The starting design is a nanobody directed at an ATP-binding protein from the Terrabacteria group, and it sits against a helix and a neighboring strand near the target's C-terminus.

Target: MTTEASRMTRGKGPRVVVVGPCASGKTTLVENLKSVGVDARVSGQEHSAIRNLWQRLEPDVLIALDLDLETLRERRYPTWSAGLYDVQHRRLEEAFEAADVTIDTSETPEEDVLEVALAVIAHYRASSE

Starting nanobody: QVQLVESGGGLVQAGGSLRLSCAASGSSIDGNAMGWYRQAPGKERELVAAIRTLSILKYADSVKGRFTISRDNAKNTVYLQMNSLKPEDTAVYYCNFKEIYRRGKYYRVNSYWGKGTPVTVSS

Here is the predicted structure of the unmutated complex.
């Protein structure tokens, strides 16, 4: 019996959870997915010493967005240290291992990131029938 | 290898209509993003209309209500119906196909483009 209120009230799914280091585009992807009716959430896993915090959002699909340090510095944080970058990646290790999809946003334009996410959602919906 | 062949362009008077076709080969368009872009002389290529994954439609504001994108999966073809044409619609129109592929755990996108079909709208 599913007794969790969030499970009983969930739509068709999937619940999409997005992880990634700072400046990887998590918020933008989630906002774009929401605008087309997808239940999408950002996880703050890159800020958490609890390695599996992302699991509390109960993802059906886990999307990992990655970027290199040079791109992070160009986008938002010009003085971001290599140490801080490495700390965030260590916090993300379990999420990246578990991810259904990983997208390198250093090389992938924002509109293409969205198309990949939509394709993964379409595949999930087809296989859950 | 994905190939895209556009057709249906030409010269038309303002207020007229054209229907563009883009026939794809080498991959199925079913479930994939397809779109039409245009480029006028001296301007950057701009999105006109797209069928995104999950059949989500997007139109440029300048063409909403006048243009309609559609597809026929059996013919592996996407269409752009252009009504109430204006001289500012004059451009080369390009078909775009976005192929999503996986390398290891990473997903990536290839964009394929047709050679374009010119559209001229005279006043």
């Amino acid at each position: 019996m599913t007794t969790e209120a969030s499970r009983m009230t969930r739509g068709k799914g999937p619940r999409v959870v997005v992880v990634g280091p700072c400046a990887s585009g998590k918020t933008t992807l989630v906002e774009n997915l929401k605008s087309v009716g997808v239940d999408a959430r950002v996880s703050g896993q890159e800020h958490s010493a609890i390695r599996n915090l992302w699991q509390r959002l109960e993802p059906d699909v886990l999307i990992a967005l990655d970027l290199d340090l040079e791109t992070l510095r160009e986008r938002r944080y010009p003085t971001w240290s290599a140490g801080l970058y490495d700390v965030q990646h260590r916090r993300l290790e379990e999420a990246f291992e578990a991810a259904d999809v990983t997208i390198d946003t250093s090389e992938t334009p924002e509109e293409d990131v969205l198309e990949v996410a939509l394709a993964v959602i379409a595949h999930y919906r087809a296989s859950s029938e | 290898q994905v190939q895209l062949v556009e057709s249906g362009g030409g010269l038309v008077q303002a207020g007229g209509s054209l229907r563009l076709s883009c026939a794809a080969s080498g991959s199925s368009i079913d479930g994939n993003a397809m779109g039409w872009y245009r480029q006028a002389p001296g301007k950057e290529r701009e999105l006109v209309a797209a069928i995104r994954t999950l059949s989500i439609l997007k139109y440029a504001d300048s063409v909403k209500g006048r243009f309609t994108i559609s597809r026929d999966n059996a013919k592996n073809t996407v269409y752009l119906q252009m009504n109430s044409l204006k001289p500012e619609d004059t451009a080369v129109y390009y078909c775009n196909f976005k192929e999503i592929y996986r390398r290891g755990k990473y997903y990536r996108v290839n964009s394929y483009w047709g050679k374009g079909t010119p559209v001229t709208v005279s006043s």

Residues are numbered sequentially along each chain. The nanobody's CDR2 lies against target helix residues Glu115, Leu118, Ala119 and Ala122, while Ala33 in CDR1 also touches Glu115. CDR3 reaches from that helix to the strand spanning Val101 to Asp104, and its Lys98 forms a salt bridge with target Asp112. All structures and binding effects described here, however plausible, are computed rather than measured. Each trial mutates the incumbent, the best design so far, and is compared with it.

## Trial 1

Q: What does Thr53Val in CDR2 do?

A: It ranks higher and joins the incumbent. Valine gives up threonine's side-chain hydrogen bond to target Glu115 but keeps the backbone one, and still rests against Leu118 and Ala119. Binder Leu54 also gains contact with Leu118. Replacing a hydroxyl with a methyl probably suits this nonpolar patch.

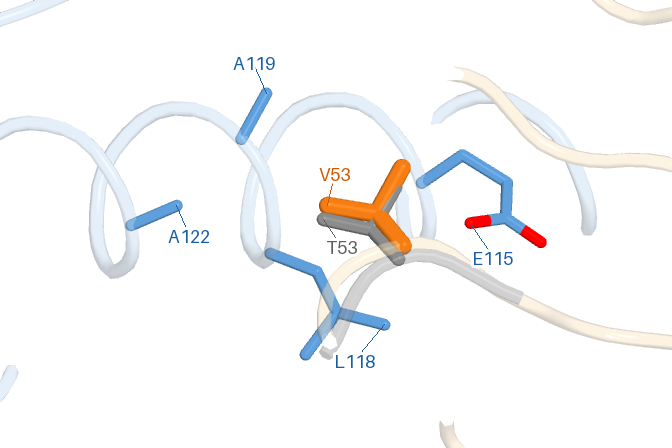
Thr53Val near target Glu115, Leu118, Ala119 and Ala122, with the old side chain gray, the new one orange and target residues blue. The close-ups each come from a single predicted structure, whose polar contacts are dashed; the discussion ignores those that don't recur across predictions.

## Trial 2

Q: How do Arg52Gln and Val53Ile, both in CDR2, fare?

A: The pair ranks about level, so the incumbent stays. Glutamine touches target Glu115 as arginine did. Isoleucine preserves valine's contacts and adds one with Glu115, so a slightly longer branched side chain seems to be tolerated.

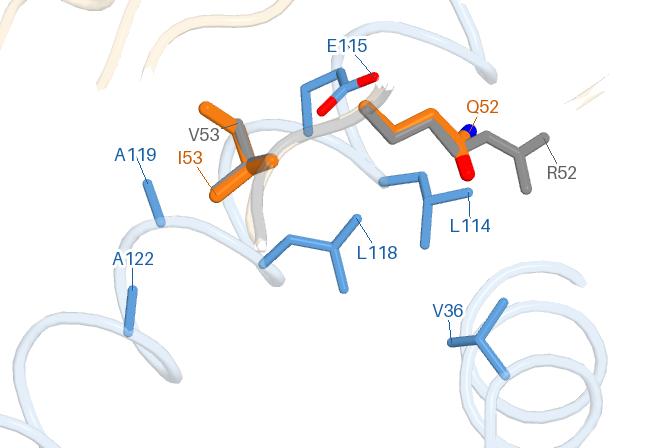
Arg52Gln and Val53Ile with target Val36, Glu115, Leu118 and Ala119.

## Trial 3

Q: What follows from Val53Pro, Leu54Trp and Ile56Asn in CDR2, plus Tyr107Phe in CDR3?

A: The calculation strongly disfavors the set and finds no reliable binding pose. The original residues all made nonpolar contacts, the CDR2 trio around target Leu118 and Tyr107 around Val101 and Val116. Proline lacks a backbone NH, tryptophan is bulky and asparagine is polar, but no single mutation can be blamed.

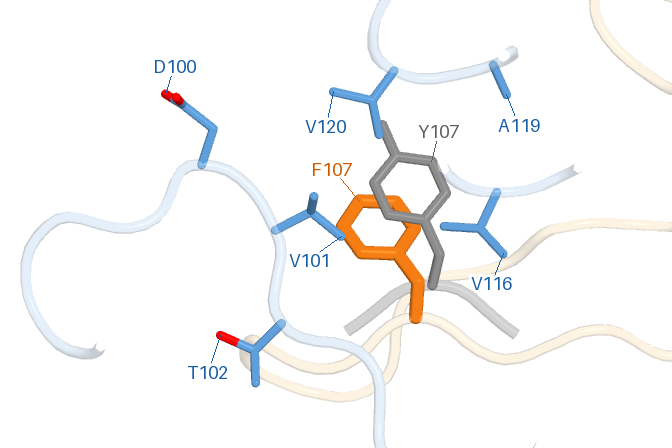
Tyr107Phe with target Val101, Val116, Ala119 and Val120.

## Trial 4

Q: What happens with Leu54Val alone, in CDR2?

A: It ranks far lower, and the nanobody cannot be placed with confidence. Leucine lay against Leu118, Ile121 and Ala122 on the target helix. Valine is also nonpolar, but may be too short to cover that surface.

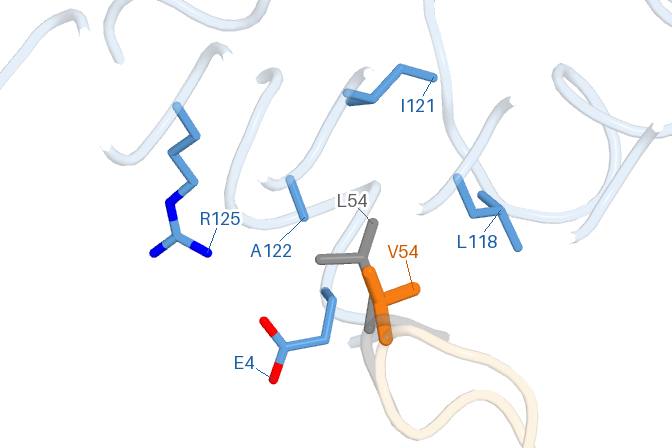
Leu54Val with target Leu118, Ile121, Ala122 and Arg125.

## Trial 5

Q: How do the CDR3 mutations Tyr107Phe and Arg108Ser compare with the incumbent?

A: They are computed to be roughly neutral and are not kept. Phenylalanine meets target Val101, Val116, Ala119 and Val120 just as tyrosine did, suggesting that the ring matters more than the hydroxyl in this design. Arg108 only grazed target Glu107, and serine makes no lasting contact.

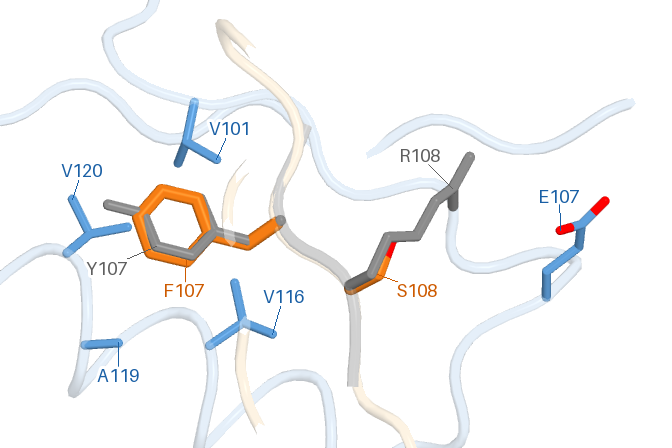
Tyr107Phe and Arg108Ser with target Val101, Glu107, Val116 and Val120.

## Trial 6

Q: What comes of Arg52Leu in CDR2 with Tyr106Leu in CDR3?

A: The pair is computed to be favorable, and both mutations are carried forward. Leu52 keeps arginine's contact with target Glu115 and adds Leu118. Leu106 loses tyrosine's contact with Thr102, while binder Lys105 now touches Asp100. Fuller nonpolar coverage of Leu118 is a plausible cause, though neither mutation is tested alone.

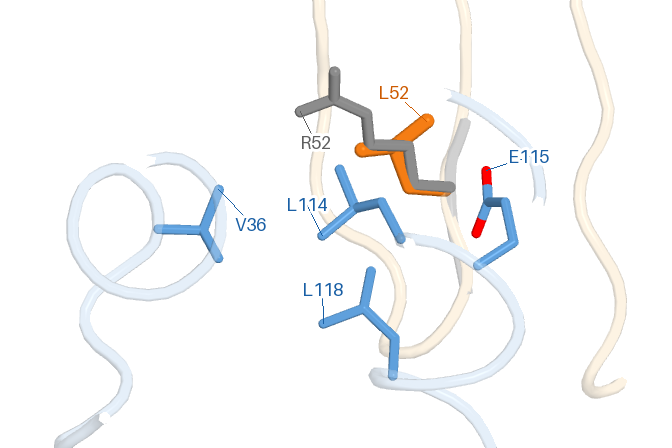
Arg52Leu with target Val36, Leu114, Glu115 and Leu118.

## Trial 7

Q: How does Val53Trp in CDR2 rank?

A: It ranks far lower. Tryptophan adds side-chain contacts with target Glu115 and Ala122, but the backbone hydrogen bond to Glu115 disappears. Binder Leu54 leaves Leu118, Leu52 leaves Glu115, and Lys98 switches its salt bridge from Asp112 to Glu115. The large ring appears to push the binder out of position.

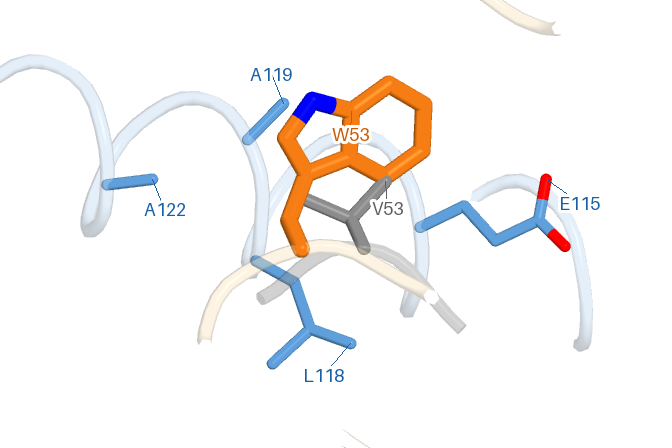
Val53Trp with target Glu115, Leu118, Ala119 and Ala122.

## Trial 8

Q: What is the effect of Lys105Met and Val109Tyr in CDR3?

A: Together they are strongly disfavored. Lysine donated a hydrogen bond to the backbone of target Ala99 and lay against Asp100, which methionine only brushes. Tyr109 keeps valine's contact with Asp112 and adds a hydrogen bond to it. Losing a positive charge beside an acidic loop may be costly, but so may tyrosine's bulk.

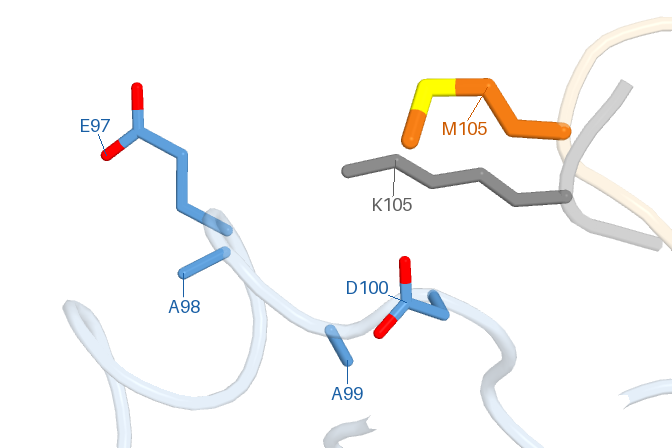
Lys105Met with target Glu97, Ala98, Ala99 and Asp100.

## Trial 9

Q: What does the calculation make of Leu54Asn in CDR2?

A: It is computed to be highly unfavorable. Asparagine retains target Leu118 but loses Ile121 and Ala122, and binder Ile56 slips off Leu118. Taken with the valine result, this suggests that the site needs both reach and nonpolar character.

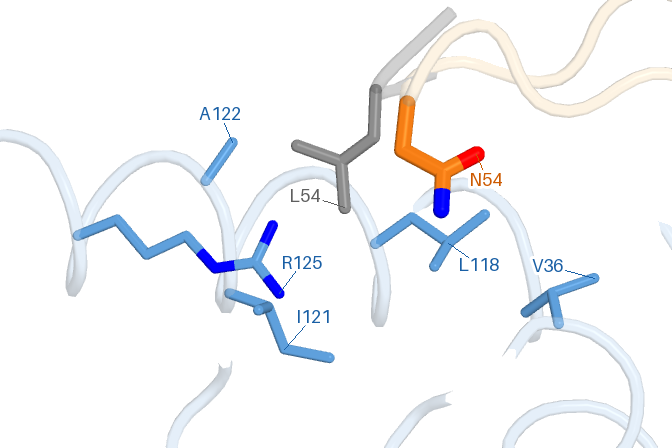
Leu54Asn with target Leu118, Ile121 and Ala122.

## Trial 10

Q: How do Asp30Ser and Ala33Ser in CDR1 fare alongside Arg102Tyr and Ser111Asp in CDR3?

A: The design ranks far higher and becomes the incumbent. Ser33 hydrogen-bonds to target Glu115, which alanine merely touched. Arg102 met only His123, whereas tyrosine also covers Asp100, Val101, Ala119 and Val120 and hydrogen-bonds to the Asp100 backbone.

Binder Tyr107 trades Ala119 and Val120 for Ile103, and gains hydrogen bonds to Thr108 and the Asp104 backbone. Lys105 loses its bond to Ala99. Binder positions 30 and 111 make no stable contact before or after. Tyr102 and Ser33 are the likeliest contributors, but neither is isolated.

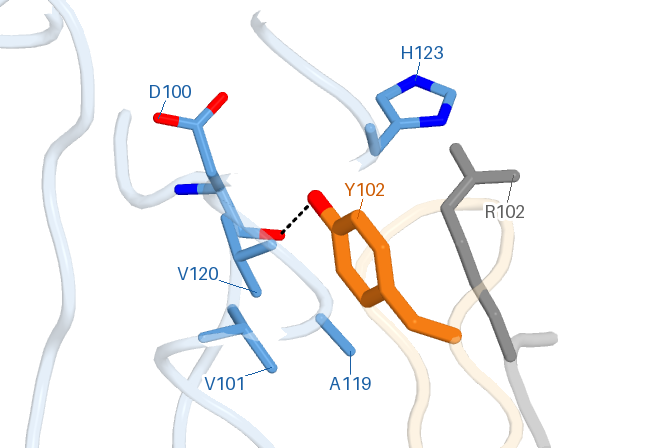
Arg102Tyr with target Asp100, Val101, Ala119, Val120 and His123.

## Trial 11

Q: What results from Val53Ala in CDR2 with Tyr102Phe in CDR3?

A: The calculation disfavors them by a wide margin. Ala53 still touches target Leu118 but loses the backbone hydrogen bond to Glu115. Phe102 keeps the nonpolar contacts and adds Val116, yet loses Asp100 and His123. Binder Tyr107 also loses its bond to Asp104. The smaller side chain at 53, the missing hydroxyl at 102, or both could be responsible.

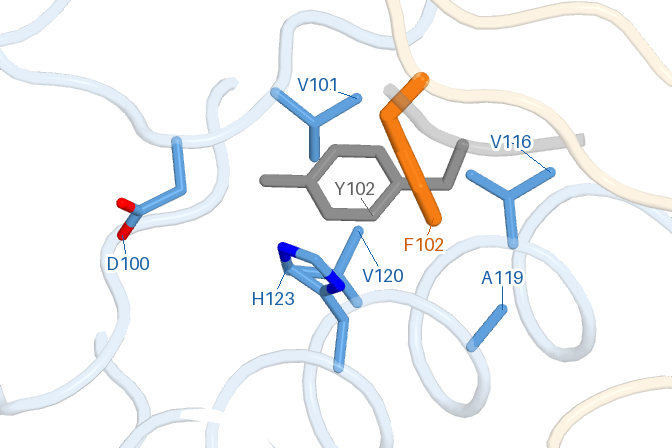
Tyr102Phe with target Asp100, Val101, Val116 and His123.

## Trial 12

Q: What about Ser33Tyr in CDR1 with Tyr102Phe in CDR3?

A: This combination ranks lower. Tyr33 touches target Glu115 without serine's hydrogen bond. Phe102 keeps His123 this time but again loses Asp100, hydrogen bond included. Both Phe102 designs fall behind, which hints that the hydroxyl matters, though each carries another mutation.

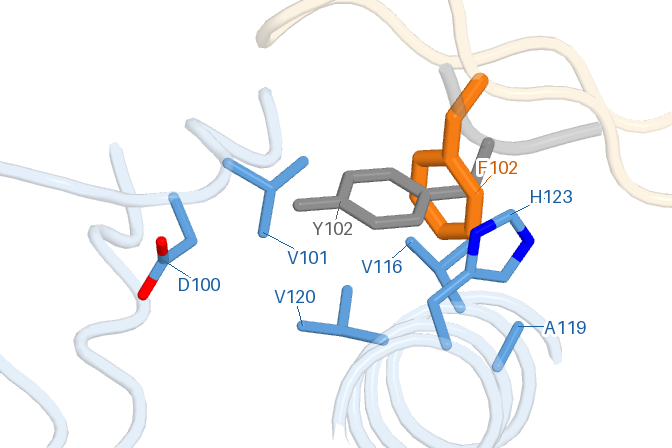
Tyr102Phe with target Asp100, Val101, Val120 and His123.

## Trial 13

Q: How is Ile100Tyr in CDR3 judged?

A: It is computed to be very unfavorable. Tyrosine keeps isoleucine's contacts with target Glu115 and Val116, adds Ala119 and hydrogen-bonds to Glu115. These gains do not explain the drop, although the ring may be too bulky for the space.

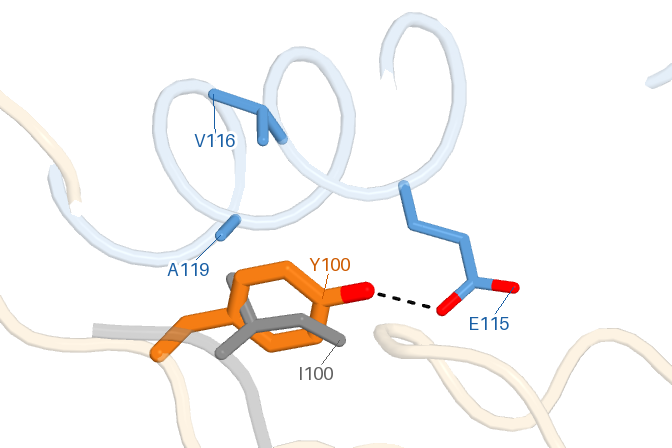
Ile100Tyr with target Glu115, Val116 and Ala119.

## Trial 14

Q: What happens with Ser33Ala in CDR1, Leu54Met in CDR2, and Tyr102Thr and Tyr107Lys in CDR3?

A: The set ranks far lower. Ala33 cannot hydrogen-bond to target Glu115, and Thr102 has no lasting hold on the target. Lys107 lies along Val101, Val116 and Val120 but loses Ile103 and the bonds to Asp104 and Thr108. Met54 keeps leucine's contacts and adds Arg125. Removing both rings probably hurts, though the effects cannot be separated.

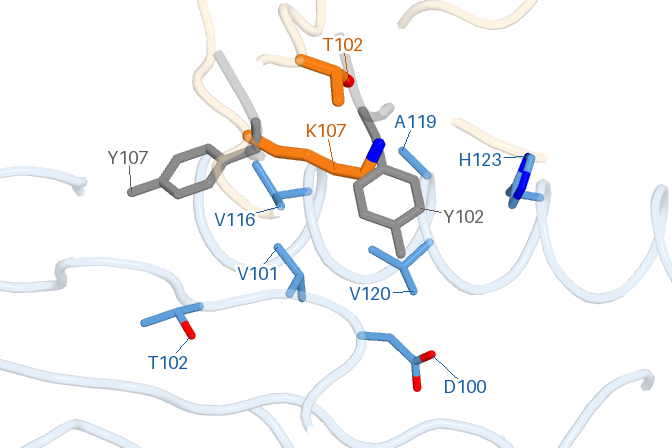
Tyr102Thr and Tyr107Lys with target Asp100, Val101, Val116, Val120 and His123.

## Trial 15

Q: Where does Ser33Arg in CDR1 rank?

A: It ranks about the same, leaving the incumbent in place. Arginine replaces serine's hydrogen bond to target Glu115 with a salt bridge, so either kind of polar partner appears to serve.

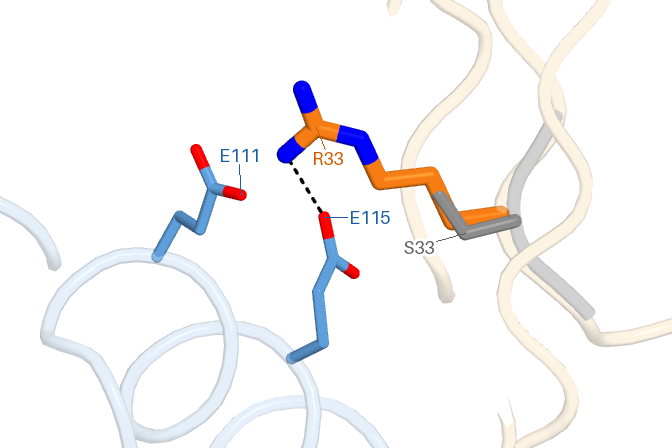
Ser33Arg with target Glu111 and Glu115.

## The final design

The best design overall comes from trial 10. It carries Asp30Ser, Ala33Ser, Arg52Leu, Thr53Val, Arg102Tyr, Tyr106Leu and Ser111Asp, ranks far above the start, and has a confidently predicted interface.

Final nanobody: QVQLVESGGGLVQAGGSLRLSCAASGSSISGNSMGWYRQAPGKERELVAAILVLSILKYADSVKGRFTISRDNAKNTVYLQMNSLKPEDTAVYYCNFKEIYYRGKLYRVNDYWGKGTPVTVSS

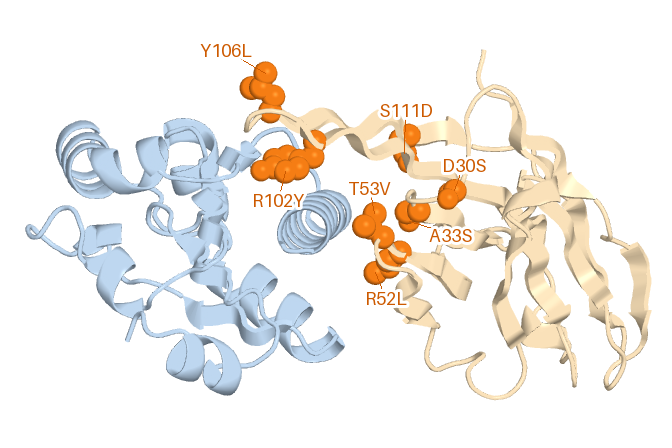
The final complex, with the target pale blue, the binder pale orange and side chains that differ from the start as orange spheres.

## What the target wants

The predictions favor aliphatic CDR2 side chains around target Leu118: leucine at binder positions 52 and 54, isoleucine at 56, and a modest branched residue such as valine at 53, with its backbone bonded to Glu115. Serine or arginine at 33 gives Glu115 a further polar partner.

In CDR3, the favored design places tyrosines at 102 and 107 across the nonpolar surface between the target's helix and strand, with hydrogen bonds to Asp100, Asp104 and Thr108. It retains Ile100 against Val116, Lys98 and Val109 at Asp112, and Lys105 beside Asp100.

The calculations argue against large rings at binder positions 53 and 100, against short or polar residues at 54 and, less certainly, against losing the Tyr102 hydroxyl or the Lys105 charge.